Scientist: The target is a bacterial YdhG-like domain-containing protein: MQNVNFSSVGEFLDYLPDNERKIVEILRHIVQDSIPDVKEKLSYNVPYFSRYYRICFIWPAAVPWGKVKLNGVQLGFCNGYLLQDEDDYLEKGNRKQVYSKTFHSVKEIDEALIRSFIYEAVAVDEALHQEKRKTKS

The starting nanobody, numbered sequentially, is: QVQLQESGGGLVQAGGSLRLSCAASGSTLRIYFMGWYRQAPGKLRELVAAIFLDGDEMYADSVKGRFTISRDNAKNTVYLQMNSLKAEDTAVYYCNALAYVGGKFGFYWGQGTQVTVSS

The two are predicted to dock like this:
């Protein structure tokens, strides 16, 4: 963000160190395959994924997040507080809504578990959309 | 409140079939997602199959081609048809739903039903 500005997802990917790019590419594939009619846009120099609202994002450590020192690649859920996480798999820190998981290698990616969270996030996104239309009409 | 009532579990020989049912009830209930999770001893709970509001279905790779999820919207009931059962399918199966009730979203769980596959 401070000293970088990407004009495309391709430019963002080309910027990354190899280890982070490999993790990002796998997570990106899982997200795009799991979310029907997904829209991908850069926000804060990282990819965000949406249908009706923003659902999730992928934030590698190589892209600055203010003054926060990151290690690895985060998959963040924009409405993570609404997801089922009885085993405390997601990291919430001090944030009220955004929960995430940090991956340090491709080996750490459990695709079935990640897809489960993504499917729940898609269900939440649709539910929020439908209920806002009903209650505001 | 939301209540989820599972039925249809039991003991079955490998290669056999079972059909699980889960009926949801509650006042002012709107359901946006229903699914089945399972948990074997010493393992994490895993998503098995789900049906979205629009009718799209998903399945864990381990059950694709053997299990079928379906829904009866009039009864707020979801079914899991389990064919060609294997020993590794032995688990407690939990019904789960994303529901809007009392102005809030939440995921709700049934009490679970045991499925035991004998070899």
């Amino acid at each position: 963000m401070q000293n970088v500005n990407f004009s495309s997802v391709g430019e963002f990917l080309d910027y990354l160190p190899d280890n982070e790019r490999k993790i990002v590419e796998i997570l990106r594939h899982i997200v795009q395959d799991s979310i029907p009619d997904v829209k991908e846009k850069l926000s804060y120099n990282v990819p965000y994924f949406s249908r009706y609202y923003r659902i999730c994002f992928i934030w590698p450590a190589a892209v600055p997040w203010g003054k926060v020192k990151l290690n690895g690649v985060q998959l963040g859920f924009c409405n993570g507080y609404l997801l089922q996480d009885e085993d405390d798999y997601l990291e919430k820190g001090n944030r009220k809504q955004v929960y995430s998981k940090t991956f340090h290698s491709v080996k750490e990616i459990d695709e079935a578990l990640i897809r489960s969270f993504i499917y729940e996030a898609v269900a939440v996104d649709e539910a929020l959309h439908q209920e806002k239309r009903k209650t505001k009409s | 409140q939301v209540q989820l009532q599972e039925s249809g579990g039991g003991l079955v020989q490998a290669g056999g079939s079972l059909r699980l049912s889960c009926a949801a009830s509650g006042s002012t209930l709107r359901i946006y997602f229903m699914g089945w999770y399972r948990q074997a001893p010493g393992k994490l709970r895993e998503l098995v199959a789900a049906i979205f509001l629009d009718g799209d279905e998903m399945y864990a790779d381990s059950v694709k081609g053997r299990f079928t999820i379906s829904r009866d919207n009039a009864k707020n009931t979801v079914y899991l048809q389990m064919n060609s059962l294997k020993a590794e399918d032995t688990a407690v199966y939990y019904c789960n739903a994303l529901a809007y009730v009392g102005g809030k979203f939440g995921f709700y769980w049934g009490q679970g039903t045991q499925v035991t596959v004998s070899s």

All structures and binding effects here are computed, not measured.

What does the first trial, Tyr32→Asn with Phe107→Ala, do?

Colleague: It scores far below the starting design, our template. In CDR1, Tyr32 lies against the target's Ala127, Gln130 and Glu131, hydrogen-bonding to the last. In CDR3, Phe107 covers target Gln84, Glu120 and Val124. The variant cannot be placed reliably, perhaps because two broad contact surfaces shrink at once.

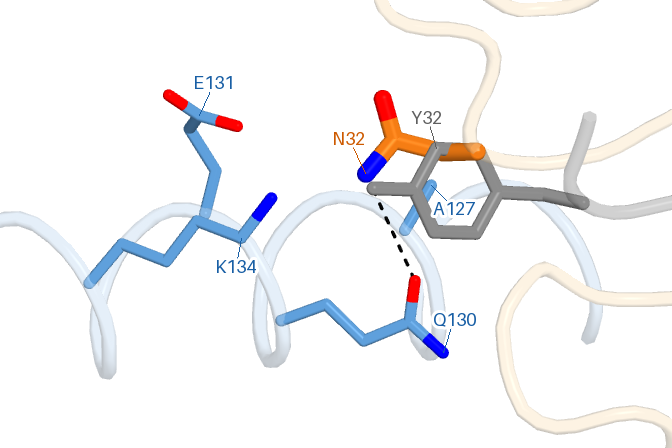
Tyr32→Asn near Ala127, Gln130 and Glu131, with the old side chain gray, the new one orange and target residues blue. Throughout, dashed lines are the polar contacts of just the one model drawn; the discussion ignores those that don't recur across predictions.

Scientist: And Phe52→Arg with Phe105→Asp?

Colleague: The modelled interaction gets much weaker. Phe52, in CDR2, rests on the target's Tyr119, Val122 and Ala123, and Phe105, in CDR3, on its Ala127, Leu128 and Glu131. No dependable pose emerges; charges probably suit these largely nonpolar patches poorly.

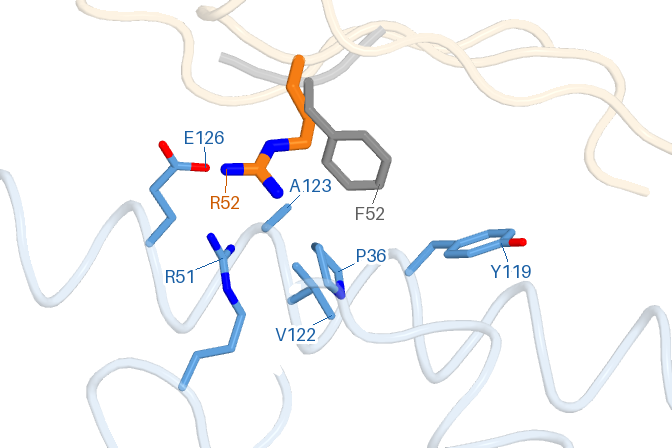
Phe52→Arg, overlaid on the earlier pose, near target Tyr119, Val122 and Ala123.

Scientist: What about Phe33→Ser in CDR1?

Colleague: That is predicted to be strongly beneficial and becomes the template. Phenylalanine touches only target Ala123; serine keeps that contact and also nestles against Tyr119, forming a hydrogen bond. Binder Tyr37 and Ala50 reach Tyr119 too, so the smaller residue seems to allow a closer fit, although hydrogen bonds to target Gln84 and Glu120 disappear.

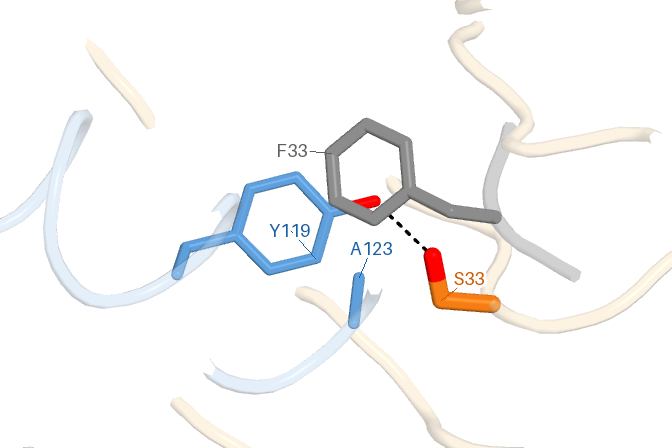
Phe33→Ser beside target Tyr119 and Ala123.

Scientist: How do Tyr59→Asp and Tyr100→Asp fare?

Colleague: Together they score far below the template. Position 59, in CDR2, only grazes target Arg115 either way. Tyr100, in CDR3, leans on target Glu131, whereas aspartate finds no stable partner, and binder Phe105 loses Leu128 and Glu131. Repulsion between acids is plausible, though neither replacement is isolated.

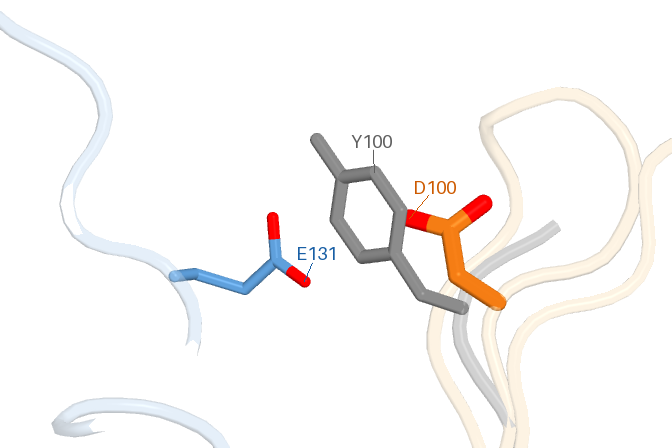
Tyr100→Asp near target Glu131.

Scientist: Does Phe107→Tyr change anything?

Colleague: It is predicted to be very damaging. Tyrosine gains a hydrogen bond to the backbone of target Leu82 and keeps Gln84 and Glu120, but leaves Ala123 and Val124. Binder Asn96 also loses its bond to Tyr119. The new bond apparently cannot repay the disturbed fit.

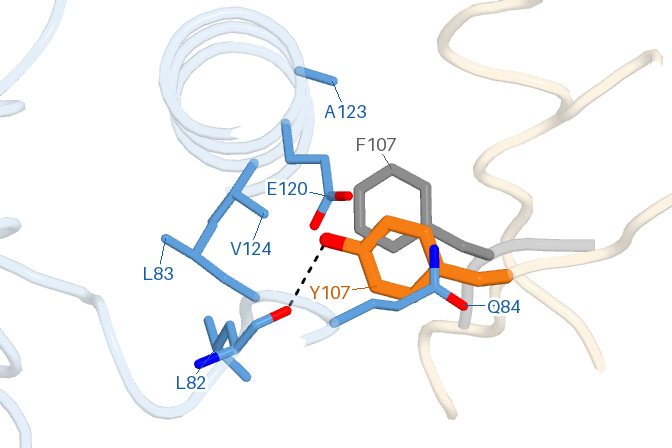
Phe107→Tyr among target Leu82, Gln84, Glu120, Ala123 and Val124.

Scientist: What happens with Tyr32→Glu and Leu53→Ala?

Colleague: The modelled interaction weakens sharply. Glu32 keeps only target Ala127 and puts a negative charge near Glu131, tyrosine's former hydrogen-bond partner. In CDR2, Leu53 contacts target Gln130 and bonds through backbone to Glu126, while alanine merely brushes Glu126. Repulsion and lost packing could both contribute.

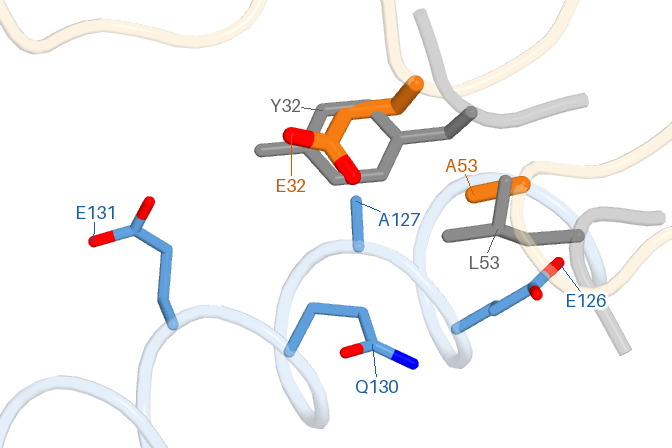
Tyr32→Glu and Leu53→Ala near target Glu126, Ala127, Gln130 and Glu131.

Scientist: And Leu98→Phe in CDR3?

Colleague: That scores far below the template. Both side chains sit on target Ala123 and Val124, so the local contacts don't explain it. Farther away, binder Arg30 loses Glu131 and Lys134, hinting that the bulkier ring shifts the nanobody.

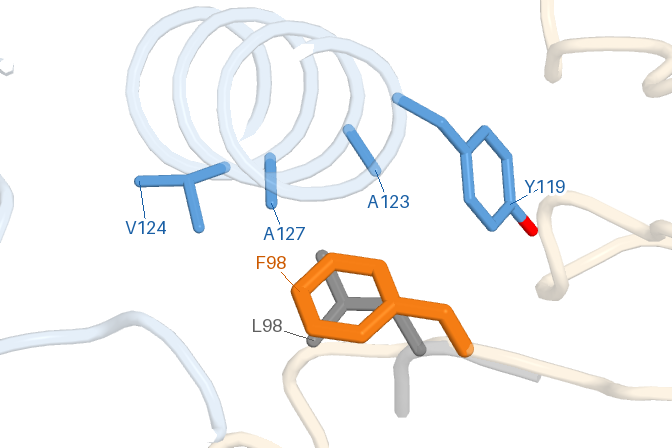
Leu98→Phe facing target Ala123 and Val124.

Scientist: What comes of Met58→Asp with Tyr59→Gln?

Colleague: The pair is predicted to be highly deleterious. Met58, in CDR2, fits against the target's Ser34, Pro36 and Tyr119, while Tyr59 is peripheral. The variant's placement is uncertain, but a short acid seems a poor substitute for methionine against proline and tyrosine rings.

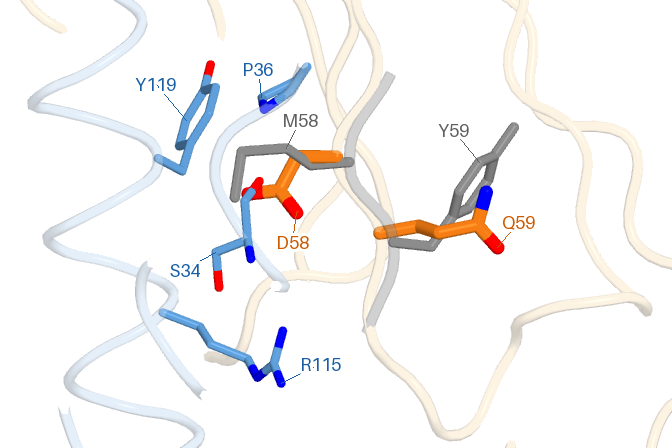
Met58→Asp and Tyr59→Gln, overlaid on the earlier pose, near target Ser34, Pro36, Arg115 and Tyr119.

Scientist: How about Tyr32→Ile with Met58→His?

Colleague: The modelled interaction gets far weaker, with no trustworthy pose. Isoleucine cannot supply tyrosine's hydrogen bond to target Glu131, and histidine is more polar than the methionine beside Pro36. Either could be responsible.

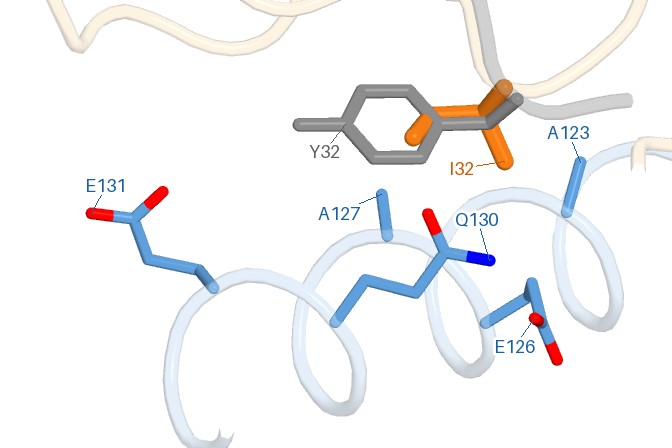
Tyr32→Ile near target Ala127, Gln130 and Glu131.

Scientist: What do Asp54→Phe and Phe107→Trp do?

Colleague: They are predicted to be advantageous, and both enter the template. In CDR2, Asp54 forms a salt bridge with target Arg51 but sits near the like-charged Glu126; phenylalanine instead lies against Glu126 and Gln130. Trp107 bonds to the Leu82 backbone, as tyrosine does, but also keeps Ala123 and adds Tyr119, while losing Val124. Binder Tyr37, Arg45 and Asn96 regain polar links to target Glu120, Glu86 and Gln84, respectively. The two replacements' contributions cannot be separated.

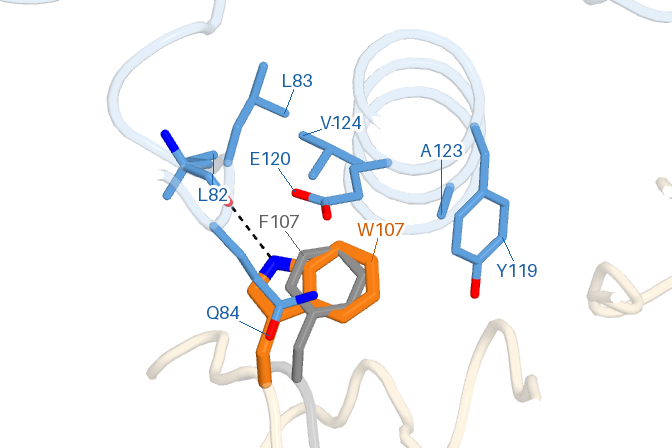
Phe107→Trp among target Leu82, Gln84, Tyr119, Glu120 and Ala123.

Scientist: And Leu53→Asn with Tyr100→Trp?

Colleague: The pair is predicted to be neutral, so the template stays. Asn53 trades a backbone hydrogen bond to target Glu126 for packing against it. Trp100 rests on Glu131 as tyrosine does, suggesting either ring serves.

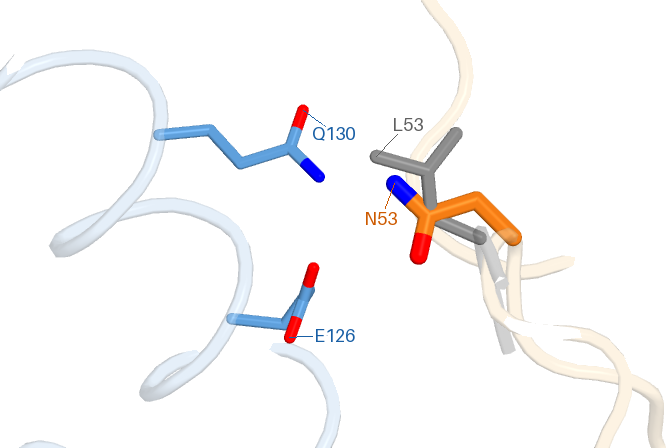
Leu53→Asn beside target Glu126 and Gln130.

Scientist: What about Arg30→Ser in CDR1?

Colleague: It scores level with the template and is not kept. Arginine forms a salt bridge with target Glu131 but also presses against the positive Lys134. Serine simply hydrogen-bonds to Lys134, so lost attraction and relieved repulsion may cancel.

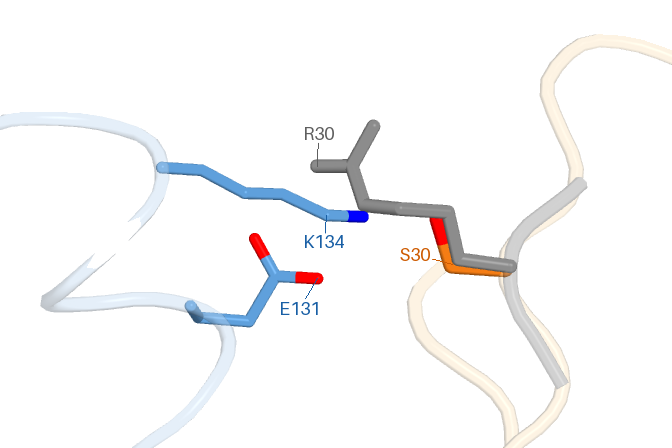
Arg30→Ser near target Glu131 and Lys134.

Scientist: How does Arg30→Asn fare with Phe105→Leu?

Colleague: They are predicted to be tolerated, without displacing the template. Asn30 also bonds to target Lys134. Leu105 loses Glu131 but still covers Ala127 and Leu128, suggesting that nonpolar character matters more there than a ring.

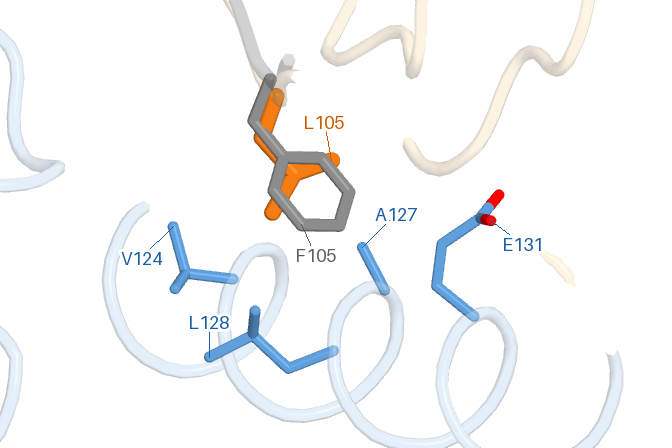
Phe105→Leu near target Ala127, Leu128 and Glu131.

Scientist: And Arg30→Trp with Trp107→Tyr?

Colleague: That scores far below the template and yields no reliable pose. Arginine's salt bridge to target Glu131 is forfeited, and the broad ring spanning Gln84 to Ala123 shrinks. Tyr107 is the likelier cause, given its earlier result, though bulk at 30 may also matter.

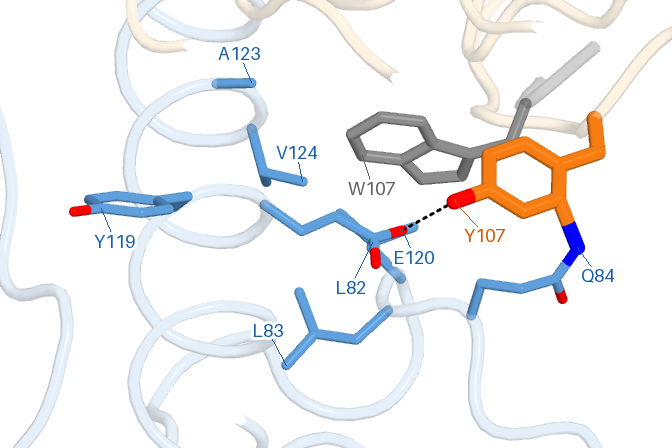
Trp107→Tyr among target Leu82, Gln84, Tyr119, Glu120 and Ala123.

Scientist: What does Phe54→Glu do?

Colleague: The modelled interaction is essentially unchanged, and phenylalanine stays. Replacing the ring's packing on target Glu126 and Gln130, glutamate forms a salt bridge with Arg51 and hydrogen bonds to the target's Tyr52 and Gln130, while bringing like charge near Glu126. This mixed patch seems to accept either chemistry.

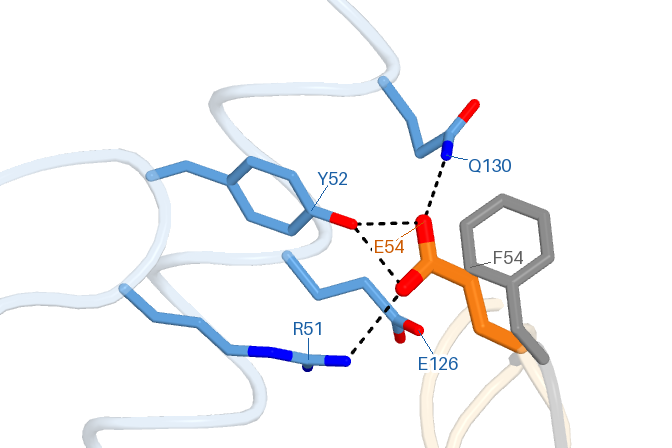
Phe54→Glu among target Arg51, Tyr52, Glu126 and Gln130.

Scientist: And Phe52→Leu with Met58→Phe?

Colleague: The modelled interaction gets stronger, and both are kept. Leu52 retains target Tyr119 and Ala123 and adds Glu126, but releases Pro36 and Val122. Phe58 picks up those two and keeps Tyr119, leaving methionine's Ser34 and Arg115 contacts. The replacements look complementary, one shrinking as the other grows, though neither is assessed alone.

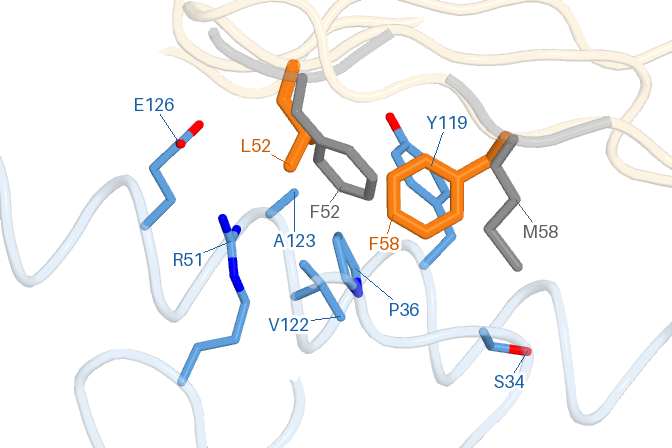
Phe52→Leu and Met58→Phe around target Pro36, Tyr119, Val122, Ala123 and Glu126.

Scientist: Which design is best overall?

Colleague: The one carrying Ser33, Leu52, Phe54, Phe58 and Trp107, which scores far above the start and has a confidently predicted interface: QVQLQESGGGLVQAGGSLRLSCAASGSTLRIYSMGWYRQAPGKLRELVAAILLFGDEFYADSVKGRFTISRDNAKNTVYLQMNSLKAEDTAVYYCNALAYVGGKFGWYWGQGTQVTVSS

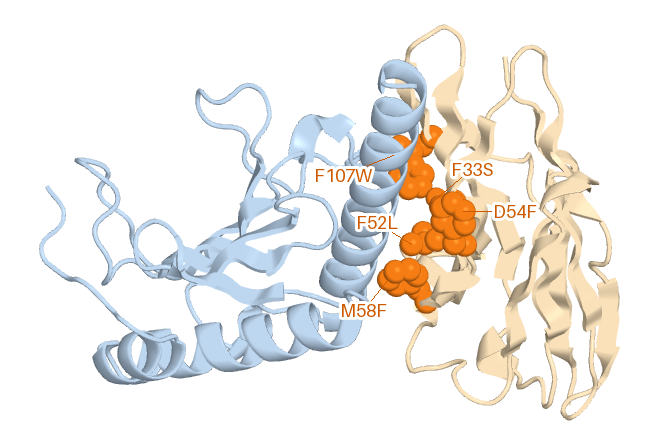
The final complex, with the target pale blue, the binder pale orange and side chains differing from the start as orange spheres.

Scientist: So what does this target want from a binder?

Colleague: The predictions favor covering its helical face from Tyr119 to Glu131. Around Tyr119, that means a small, hydrogen-bonding serine at binder position 33 and hydrophobic residues at 52 and 58, best as leucine and phenylalanine. Leucine suits 98, against Ala123 and Val124, and phenylalanine or leucine suits 105, against Ala127 and Leu128. Near Glu131, they favor tyrosine at 32 and an aromatic ring at 100. Tryptophan at 107 reaches target Leu82 and Gln84, with binder Tyr37, Arg45, Asn96 and Trp109 supplying polar links to Gln84, Glu86 and Glu120. Positions 30 and 54 are more forgiving.

The clearest things to avoid are phenylalanine at 33 or 98 and tyrosine at 107. Acids at 32 or 100 and charges at 52, 58 or 105 also look unfavorable, though that evidence comes only from paired replacements.